# Mutations in a minibinder against a ricin B lectin domain-containing protein

The target is a ricin B lectin domain-containing protein from Mycenaceae.

Target sequence: MFPTTALLTASLLALASATPMRRQTTTPQCNPNFEGVAVSIIDNDVSWGVSPEQAGTVLDRDLFTQPLNATAHWHVEQTGSFPATYLVKEINHNNLVVATDVLNGGLLTLEEIDSTKSTQIWSISCDVCVQGAASAPNGGKFASGCHIRSAANELCADVQPAGTTLGVEPCGQTILQTWDFWTATSA

Starting binder sequence: MSKEEKRRKVVEEMRREVAASGLSSSEAGISELFRLFSRLYEEMLGQDGTMFEMKEDFLEAIQ

Predicted starting complex, target first:
Amino acid sequence: MFPTTALLTASLLALASATPMRRQTTTPQCNPNFEGVAVSIIDNDVSWGVSPEQAGTVLDRDLFTQPLNATAHWHVEQTGSFPATYLVKEINHNNLVVATDVLNGGLLTLEEIDSTKSTQIWSISCDVCVQGAASAPNGGKFASGCHIRSAANELCADVQPAGTTLGVEPCGQTILQTWDFWTATSA
Amino acid sequence: MSKEEKRRKVVEEMRREVAASGLSSSEAGISELFRLFSRLYEEMLGQDGTMFEMKEDFLEAIQ
Repeated sequence: MFPTTALLTASLLALASATPMRRQTTTPQCNPNFEGVAVSIIDNDVSWGVSPEQAGTVLDRDLFTQPLNATAHWHVEQTGSFPATYLVKEINHNNLVVATDVLNGGLLTLEEIDSTKSTQIWSISCDVCVQGAASAPNGGKFASGCHIRSAANELCADVQPAGTTLGVEPCGQTILQTWDFWTATSA
Repeated sequence: MSKEEKRRKVVEEMRREVAASGLSSSEAGISELFRLFSRLYEEMLGQDGTMFEMKEDFLEAIQ
């Protein structure tokens, strides 16, 4: 609770006299430009996977060195909102999108697209956005250090602590919440 | 340096790291080695490296 009178003016002077913290991590965040290109979503050796590709399926991690399921690819499309938000569409079934199932522990699931559901809407902010996806080489990384945050509850996409499923957790809880976007190999 | 020369150097550096690491062939050990390799790969190749090339080179390095 702060005074809002002449003390506010004095508070501004006191703030001016306080030792400002030197900015140590001032890298601007960026929103990636997907340009209709199919992508993989990857953290280290883990990719977003889904099998079977149908509504209701819970997303799993897929390890490139010990694959459990086929690695999935995605069309990530801007919704047109400001600030930028995205839908994450399954490449083979563009009517299916990734949602967080808030009634089931925040697990990531495929759902039929429904423009009324904030659980299907994501904000994506990255440390580095090198170029738009269409300008990247095939199999190239074009955005890195990304948090993929649910519009419904501001939680971040993450590998669940137990098992192989993906879900949402409070942002900044684990290193496993920083995702990179790579162009998929097929044109 | 050419891209191929950069790839070869990263593989050779990684072989030295594998030999020194003591990390196991478990899932967790391989993930940690790949995390290290990805950093080395990004440092040497930057945007020129692709996921396919990095995976191929990693598997070579840990043999």

All structures and outcomes here are computational predictions, untested by experiment.

## R35Y and M54R

Once R35Y and M54R are made, the binder is predicted to grip the target far more loosely than the starting design, which remains the running best. In helix 2, R35 hydrogen-bonds to target N44 through a backbone group; in helix 3, M54 rests on target W182. The mutant cannot be placed reliably, and either mutation could be responsible.

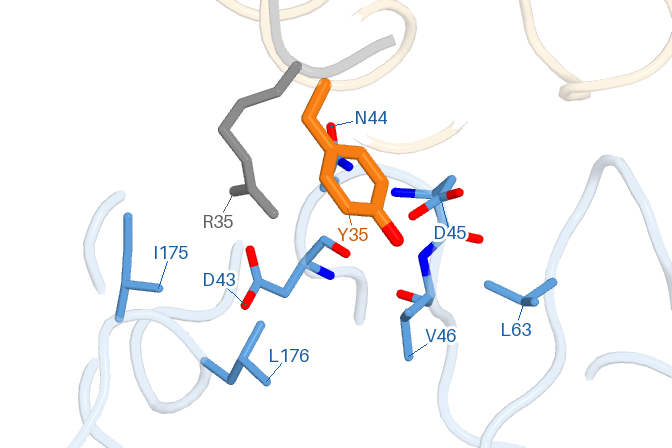
R35Y, overlaid on the earlier pose near target D43, N44 and I175, with the old side chain gray, the new one orange and target residues blue. Here and below, any dashes link polar atoms that lie close in one sampled model; the discussion ignores those that don't recur across predictions.

## Q47W and K55Q

Given Q47W and K55Q, predicted binding rises, and this mutant becomes the running best. Loop residue Q47 reaches only target V130, whereas tryptophan spreads across V128, V130 and K141 through S144. In helix 3, Q55 keeps the lysine's contact with target F64 and adds a hydrogen bond to its backbone. Burying a broad ring against a partly nonpolar patch plausibly helps, although neither mutation is tried alone.

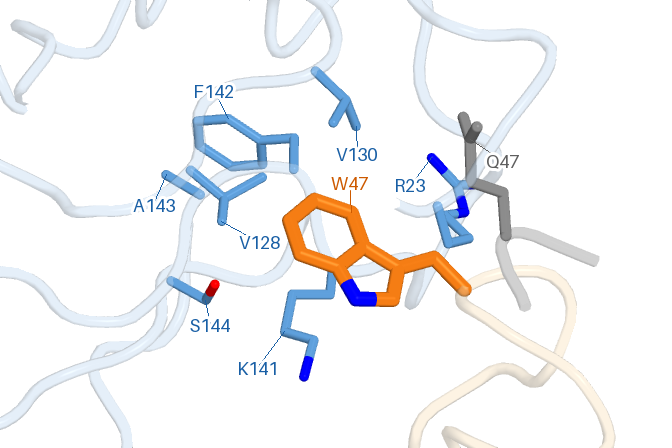
Q47W beside target V128, V130 and K141 through S144.

## E27K and L59E

The mutant carrying E27K and L59E matches the running best in the predictions and is not kept. In helix 2, E27 lies against target L63, while K27 finds no lasting partner. In helix 3, leucine and glutamate at 59 both merely graze target T65. These positions seem peripheral enough to accept a change of charge.

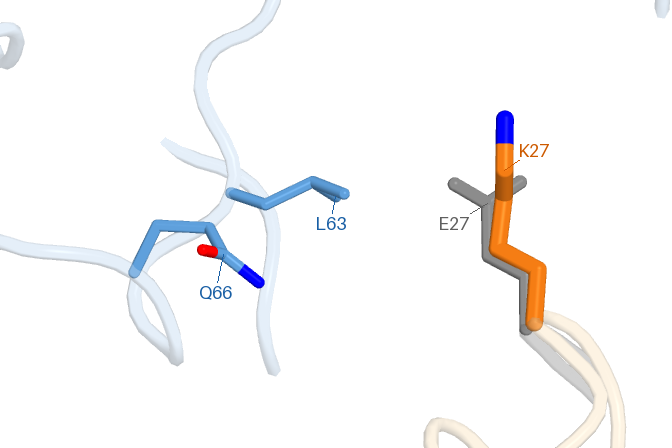
E27K near target L63 and Q66.

## E42T and W47M

With E42T and W47M in place, predicted binding falls sharply. In helix 2, E42 forms a salt bridge with target K141, which also supports the binder's W47. Threonine has no charge and methionine lacks the broad ring, so both mutations may weaken the same patch. No dependable pose emerges to confirm this.

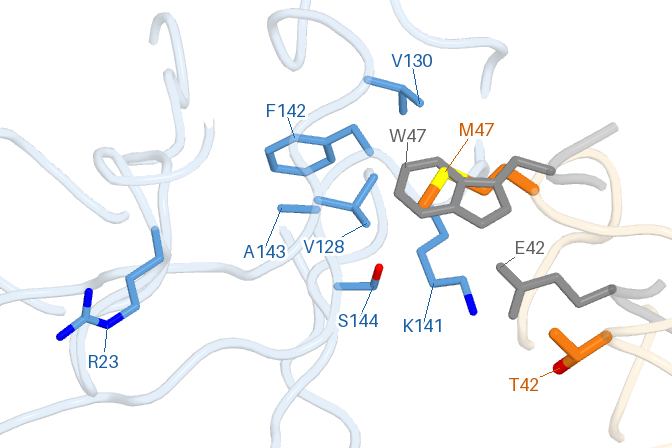
W47M and E42T near target V128, V130 and K141.

## S31F and Q55F

In terms of predicted binding, S31F and Q55F make the binder far inferior to the running best. S31, in helix 2, hydrogen-bonds to target N44 and D45, and Q55 to the backbone of target F64. Phenylalanine side chains cannot make such bonds and may crowd these sites, but the mutant's placement is too uncertain to tell.

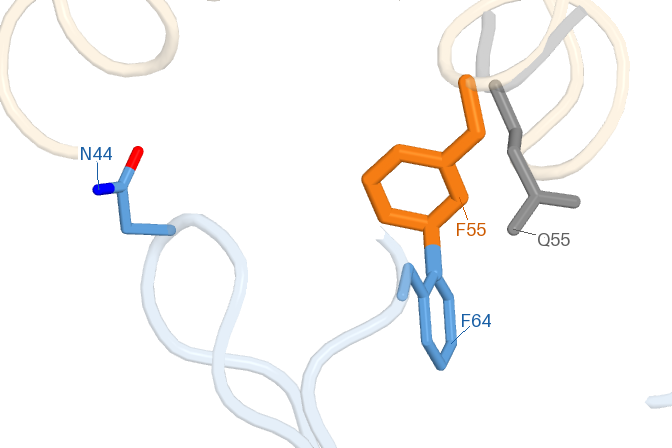
Q55F near target N44 and F64.

## F52E

Once F52E is made, the binder is expected to hold the target more tightly, and this mutant becomes the running best. Neither side chain at this helix 3 position keeps a stable target contact, so the effect appears indirect. Elsewhere, R35 gains a salt bridge to target D43, and F58 and L59 settle onto target F64, while M51 leaves F64 and Q55 loses its hydrogen bond.

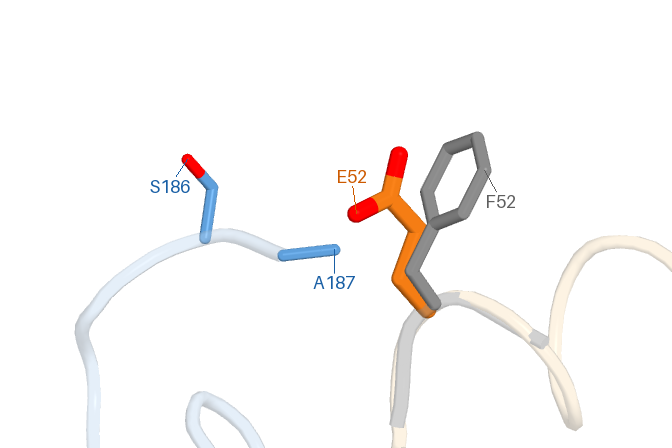
F52E near target S186 and A187.

## T50L and M51E

Given T50L and M51E, modelled binding drops steeply. Loop residue 50 still meets target G139 and adds P137. At the start of helix 3, E51 retains the methionine's contacts with target I42 and W182 and its backbone hydrogen bond to G139, but R35 loses target D43. A carboxylate against nonpolar side chains is probably costly, though T50L may also contribute.

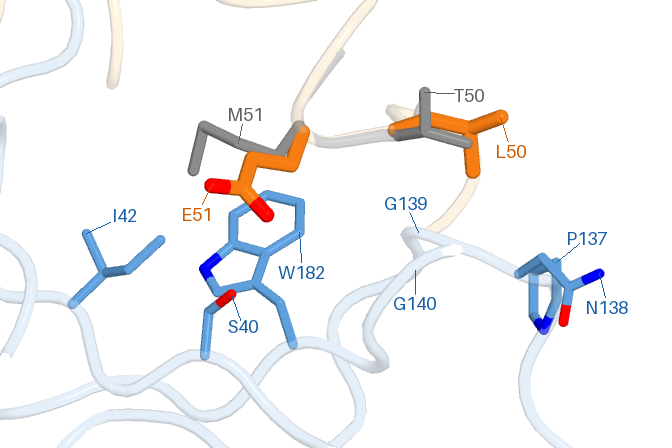
M51E and T50L near target I42, P137, G139 and W182.

## F34Y

The F34Y mutant is computed to match the running best and is not carried forward. Either ring, projecting from helix 2, lies against target N44, D45 and F64. This partly polar site apparently accommodates the hydroxyl without gaining from it.

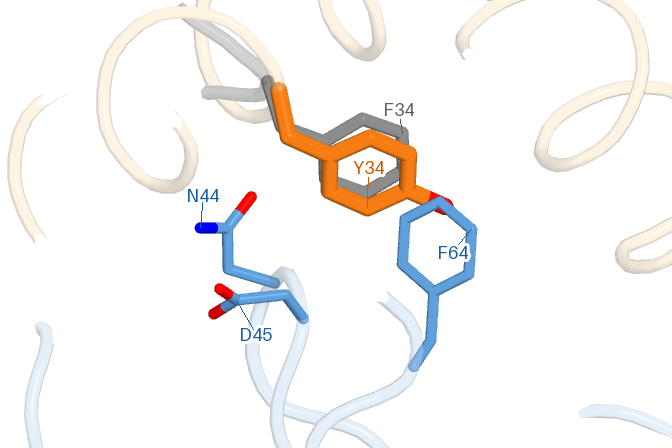
F34Y beside target N44, D45 and F64.

## W47E and M51P

With W47E and M51P in place, predicted binding falls heavily, and no reliable pose is found. Glutamate replaces the ring covering target V128 and V130 with a charge. Proline removes the flexible side chain lying on target I42 and W182 and may disturb the backbone bond to G139. Their effects cannot be separated.

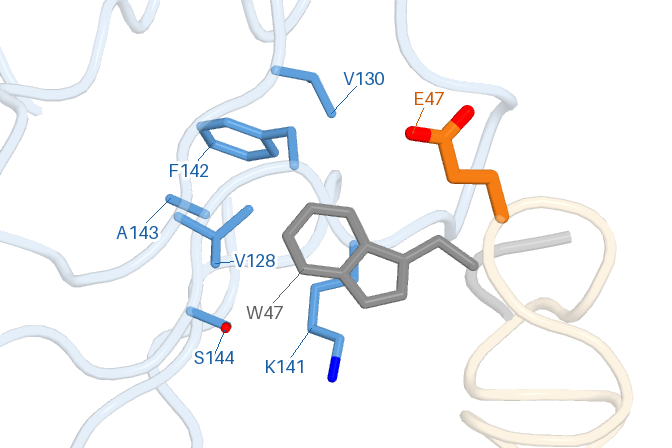
W47E, overlaid on the earlier pose near target V128, V130 and K141 through S144.

## F34Y and G49W

F34Y and G49W together leave the binder far inferior to the running best in predicted binding. Y34 keeps the phenylalanine's contacts and is neutral alone, which points to G49W. The loop glycine only brushes target G140 and W182; tryptophan presses on W182, while M54 loses that contact and R35 loses target D43. The bulky ring may displace M54 or strain a turn that needs glycine.

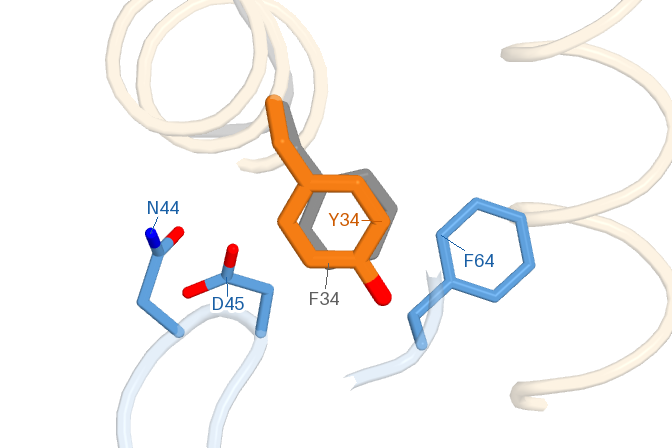
F34Y near target N44, D45 and F64.

## R35G

Once R35G is made, the binder is predicted to grip more loosely than the running best. Arginine pairs with target D43, hydrogen-bonds to N44 and lies against N44 and I175; glycine scarcely reaches N44. Losing these interactions probably explains the decline, and glycine may also destabilize helix 2.

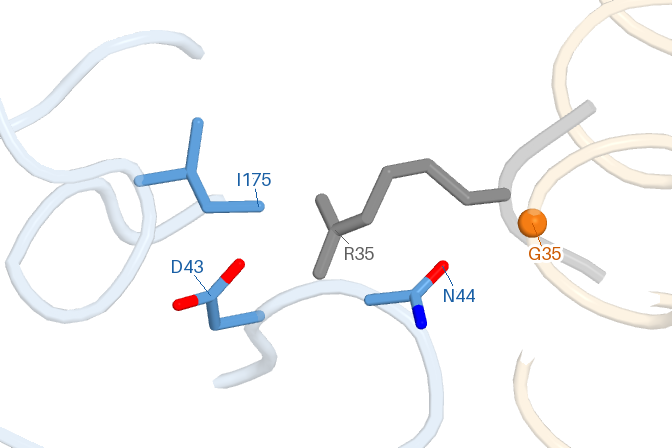
R35G near target D43, N44 and I175.

## E52Y

Given E52Y, expected binding stays level, and E52 is retained. Unlike glutamate, tyrosine rests on target N138 and G139, and Q55 recovers its hydrogen bond. In exchange, R35 loses target D43, and F58 and L59 leave target F64. Because an aromatic residue does as well here, the benefit of F52E is unlikely to require negative charge.

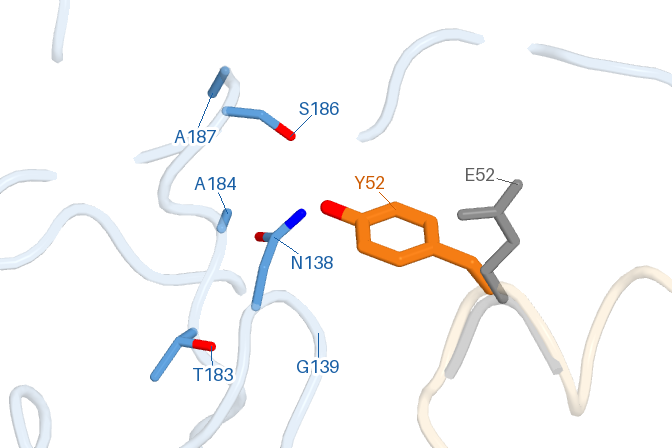
E52Y near target N138 and G139.

## Q55V

The Q55V mutant ties with the running best in the predictions and is set aside. Valine sits on target F64 as glutamine does. M51 gains contact with F64 as F58 and L59 lose it, and the salt bridge from R35 to target D43 disappears. Neither that bridge nor a polar side chain at 55 seems essential.

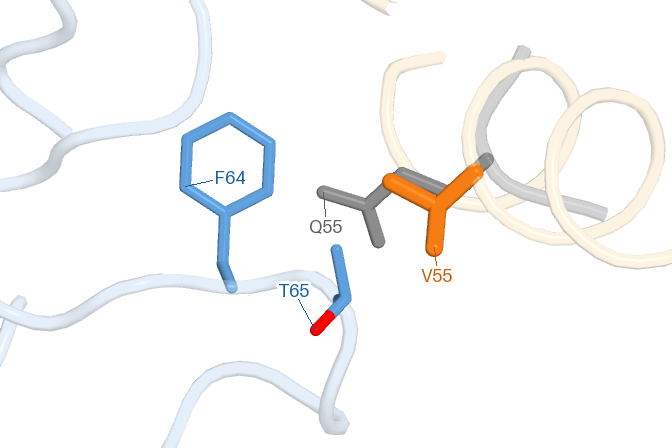
Q55V beside target F64 and T65.

## R35L and F58Y

With R35L and F58Y in place, predicted binding falls. Leucine still touches target N44 and I175 but loses the arginine's polar bonds. In helix 3, Y58 leaves target F64 and only skims T65. The binder shifts: Q55 gains hydrogen bonds to the target backbone, but E27 loses its salt bridge to target R61 and S31 its bond to D45. Either mutation could drive the movement.

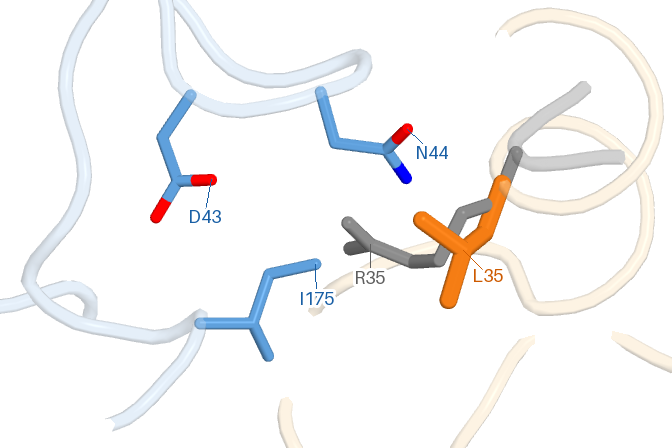
R35L near target D43, N44 and I175.

## T50A

In terms of modelled binding, T50A makes the binder far inferior to the running best. Alanine still meets target G139 and E52 gains a hydrogen bond to target T185, while R35 loses target D43 and I175. These changes hardly explain so large a loss. Threonine may cap the start of helix 3, which neither alanine nor leucine can do.

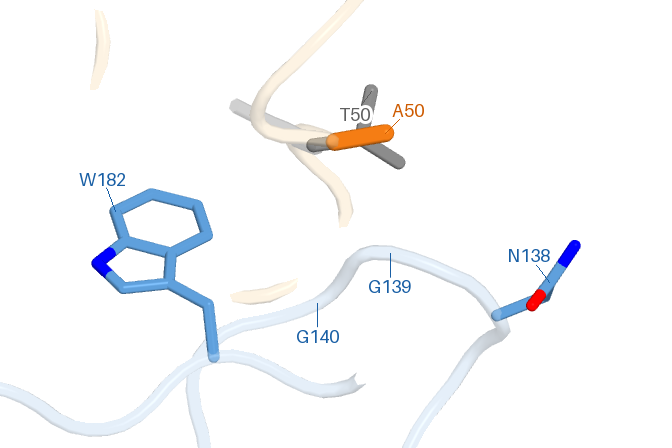
T50A near target G139, G140 and W182.

## F34L and E42N

Once F34L and E42N are made, the predicted grip is much looser than that of the running best. Leucine keeps target D45 and F64 but misses N44, and neutral N42 cannot form the salt bridge to target K141. The binder's R35, M54 and L59 also lose contacts. The smaller side chain and the missing charge may both matter.

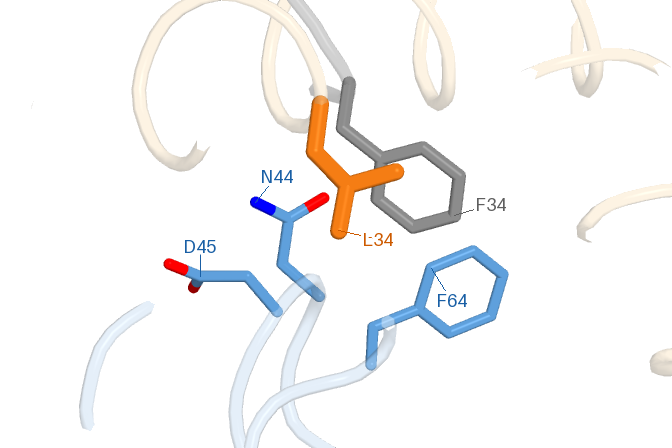
F34L beside target N44, D45 and F64.

## S31D and M51Q

Given S31D and M51Q, computed binding drops markedly. D31 still hydrogen-bonds to target N44 but places a negative charge beside target D45, formerly the serine's partner. Q51 keeps the methionine's contacts and adds target F64, yet brings a polar amide into nonpolar surroundings. Charge repulsion and burial of the amide are both plausible costs.

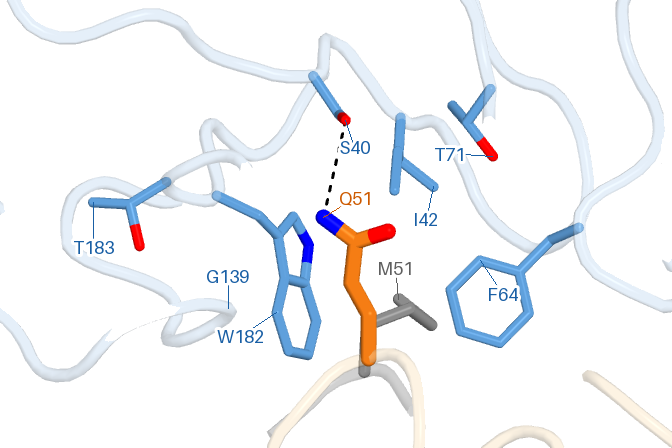
M51Q near target I42, F64, G139 and W182.

## W47P and L59Q

The mutant with W47P and L59Q is predicted to underperform the running best by a wide margin. Proline abandons the tryptophan's entire patch and only grazes target P137. Q59 trades contact with target F64 for a hydrogen bond to the T65 backbone, and the binder changes position. Since 59 tolerated glutamate in an earlier background, losing W47 is the likelier cause.

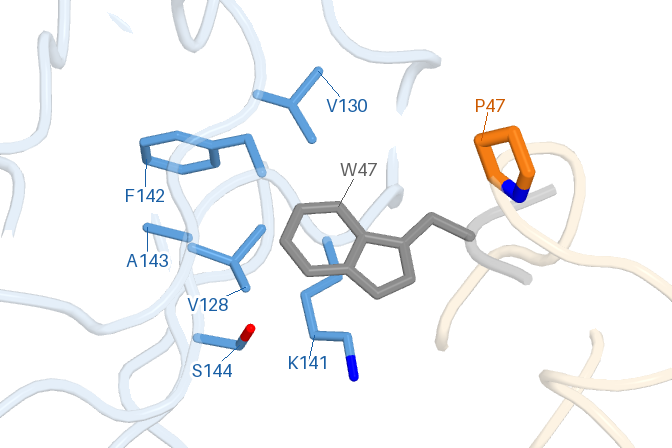
W47P near target V128, V130 and K141 through S144.

## Final design

The best design carries Q47W, K55Q and F52E. It has a confidently modelled interface and is predicted to bind far better than the starting design.

Final sequence: MSKEEKRRKVVEEMRREVAASGLSSSEAGISELFRLFSRLYEEMLGWDGTMEEMQEDFLEAIQ

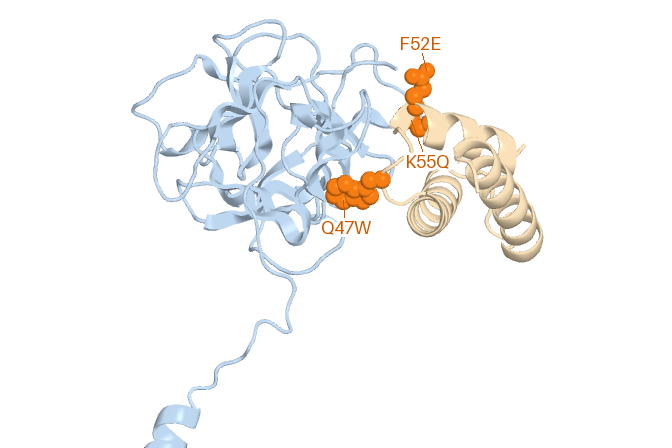
The final complex, with the target pale blue, the binder pale orange and side chains that differ from the start as orange spheres.

## What the target wants from a binder

The predictions favor tryptophan at binder position 47, covering target V128, V130 and K141 through S144, with E42 pairing with K141. They favor methionines at 51 and 54 against target W182, with M51 also on I42, preceded by G49 and T50. Along target D43 to D45, they favor a small hydrogen-bonding S31, phenylalanine or tyrosine at 34, and arginine at 35. Binder positions 55, 58 and 59 cover target F64, with glutamine or valine serving at 55. Positions 27 and 59 appear tolerant, and 52 accepts glutamate or tyrosine.

The clearest changes to avoid are glycine at 35, alanine at 50 and tryptophan at 49. Evidence from paired mutations also argues against replacing W47, neutralizing E42, placing a polar residue or proline at 51, and putting bulk or negative charge at 31.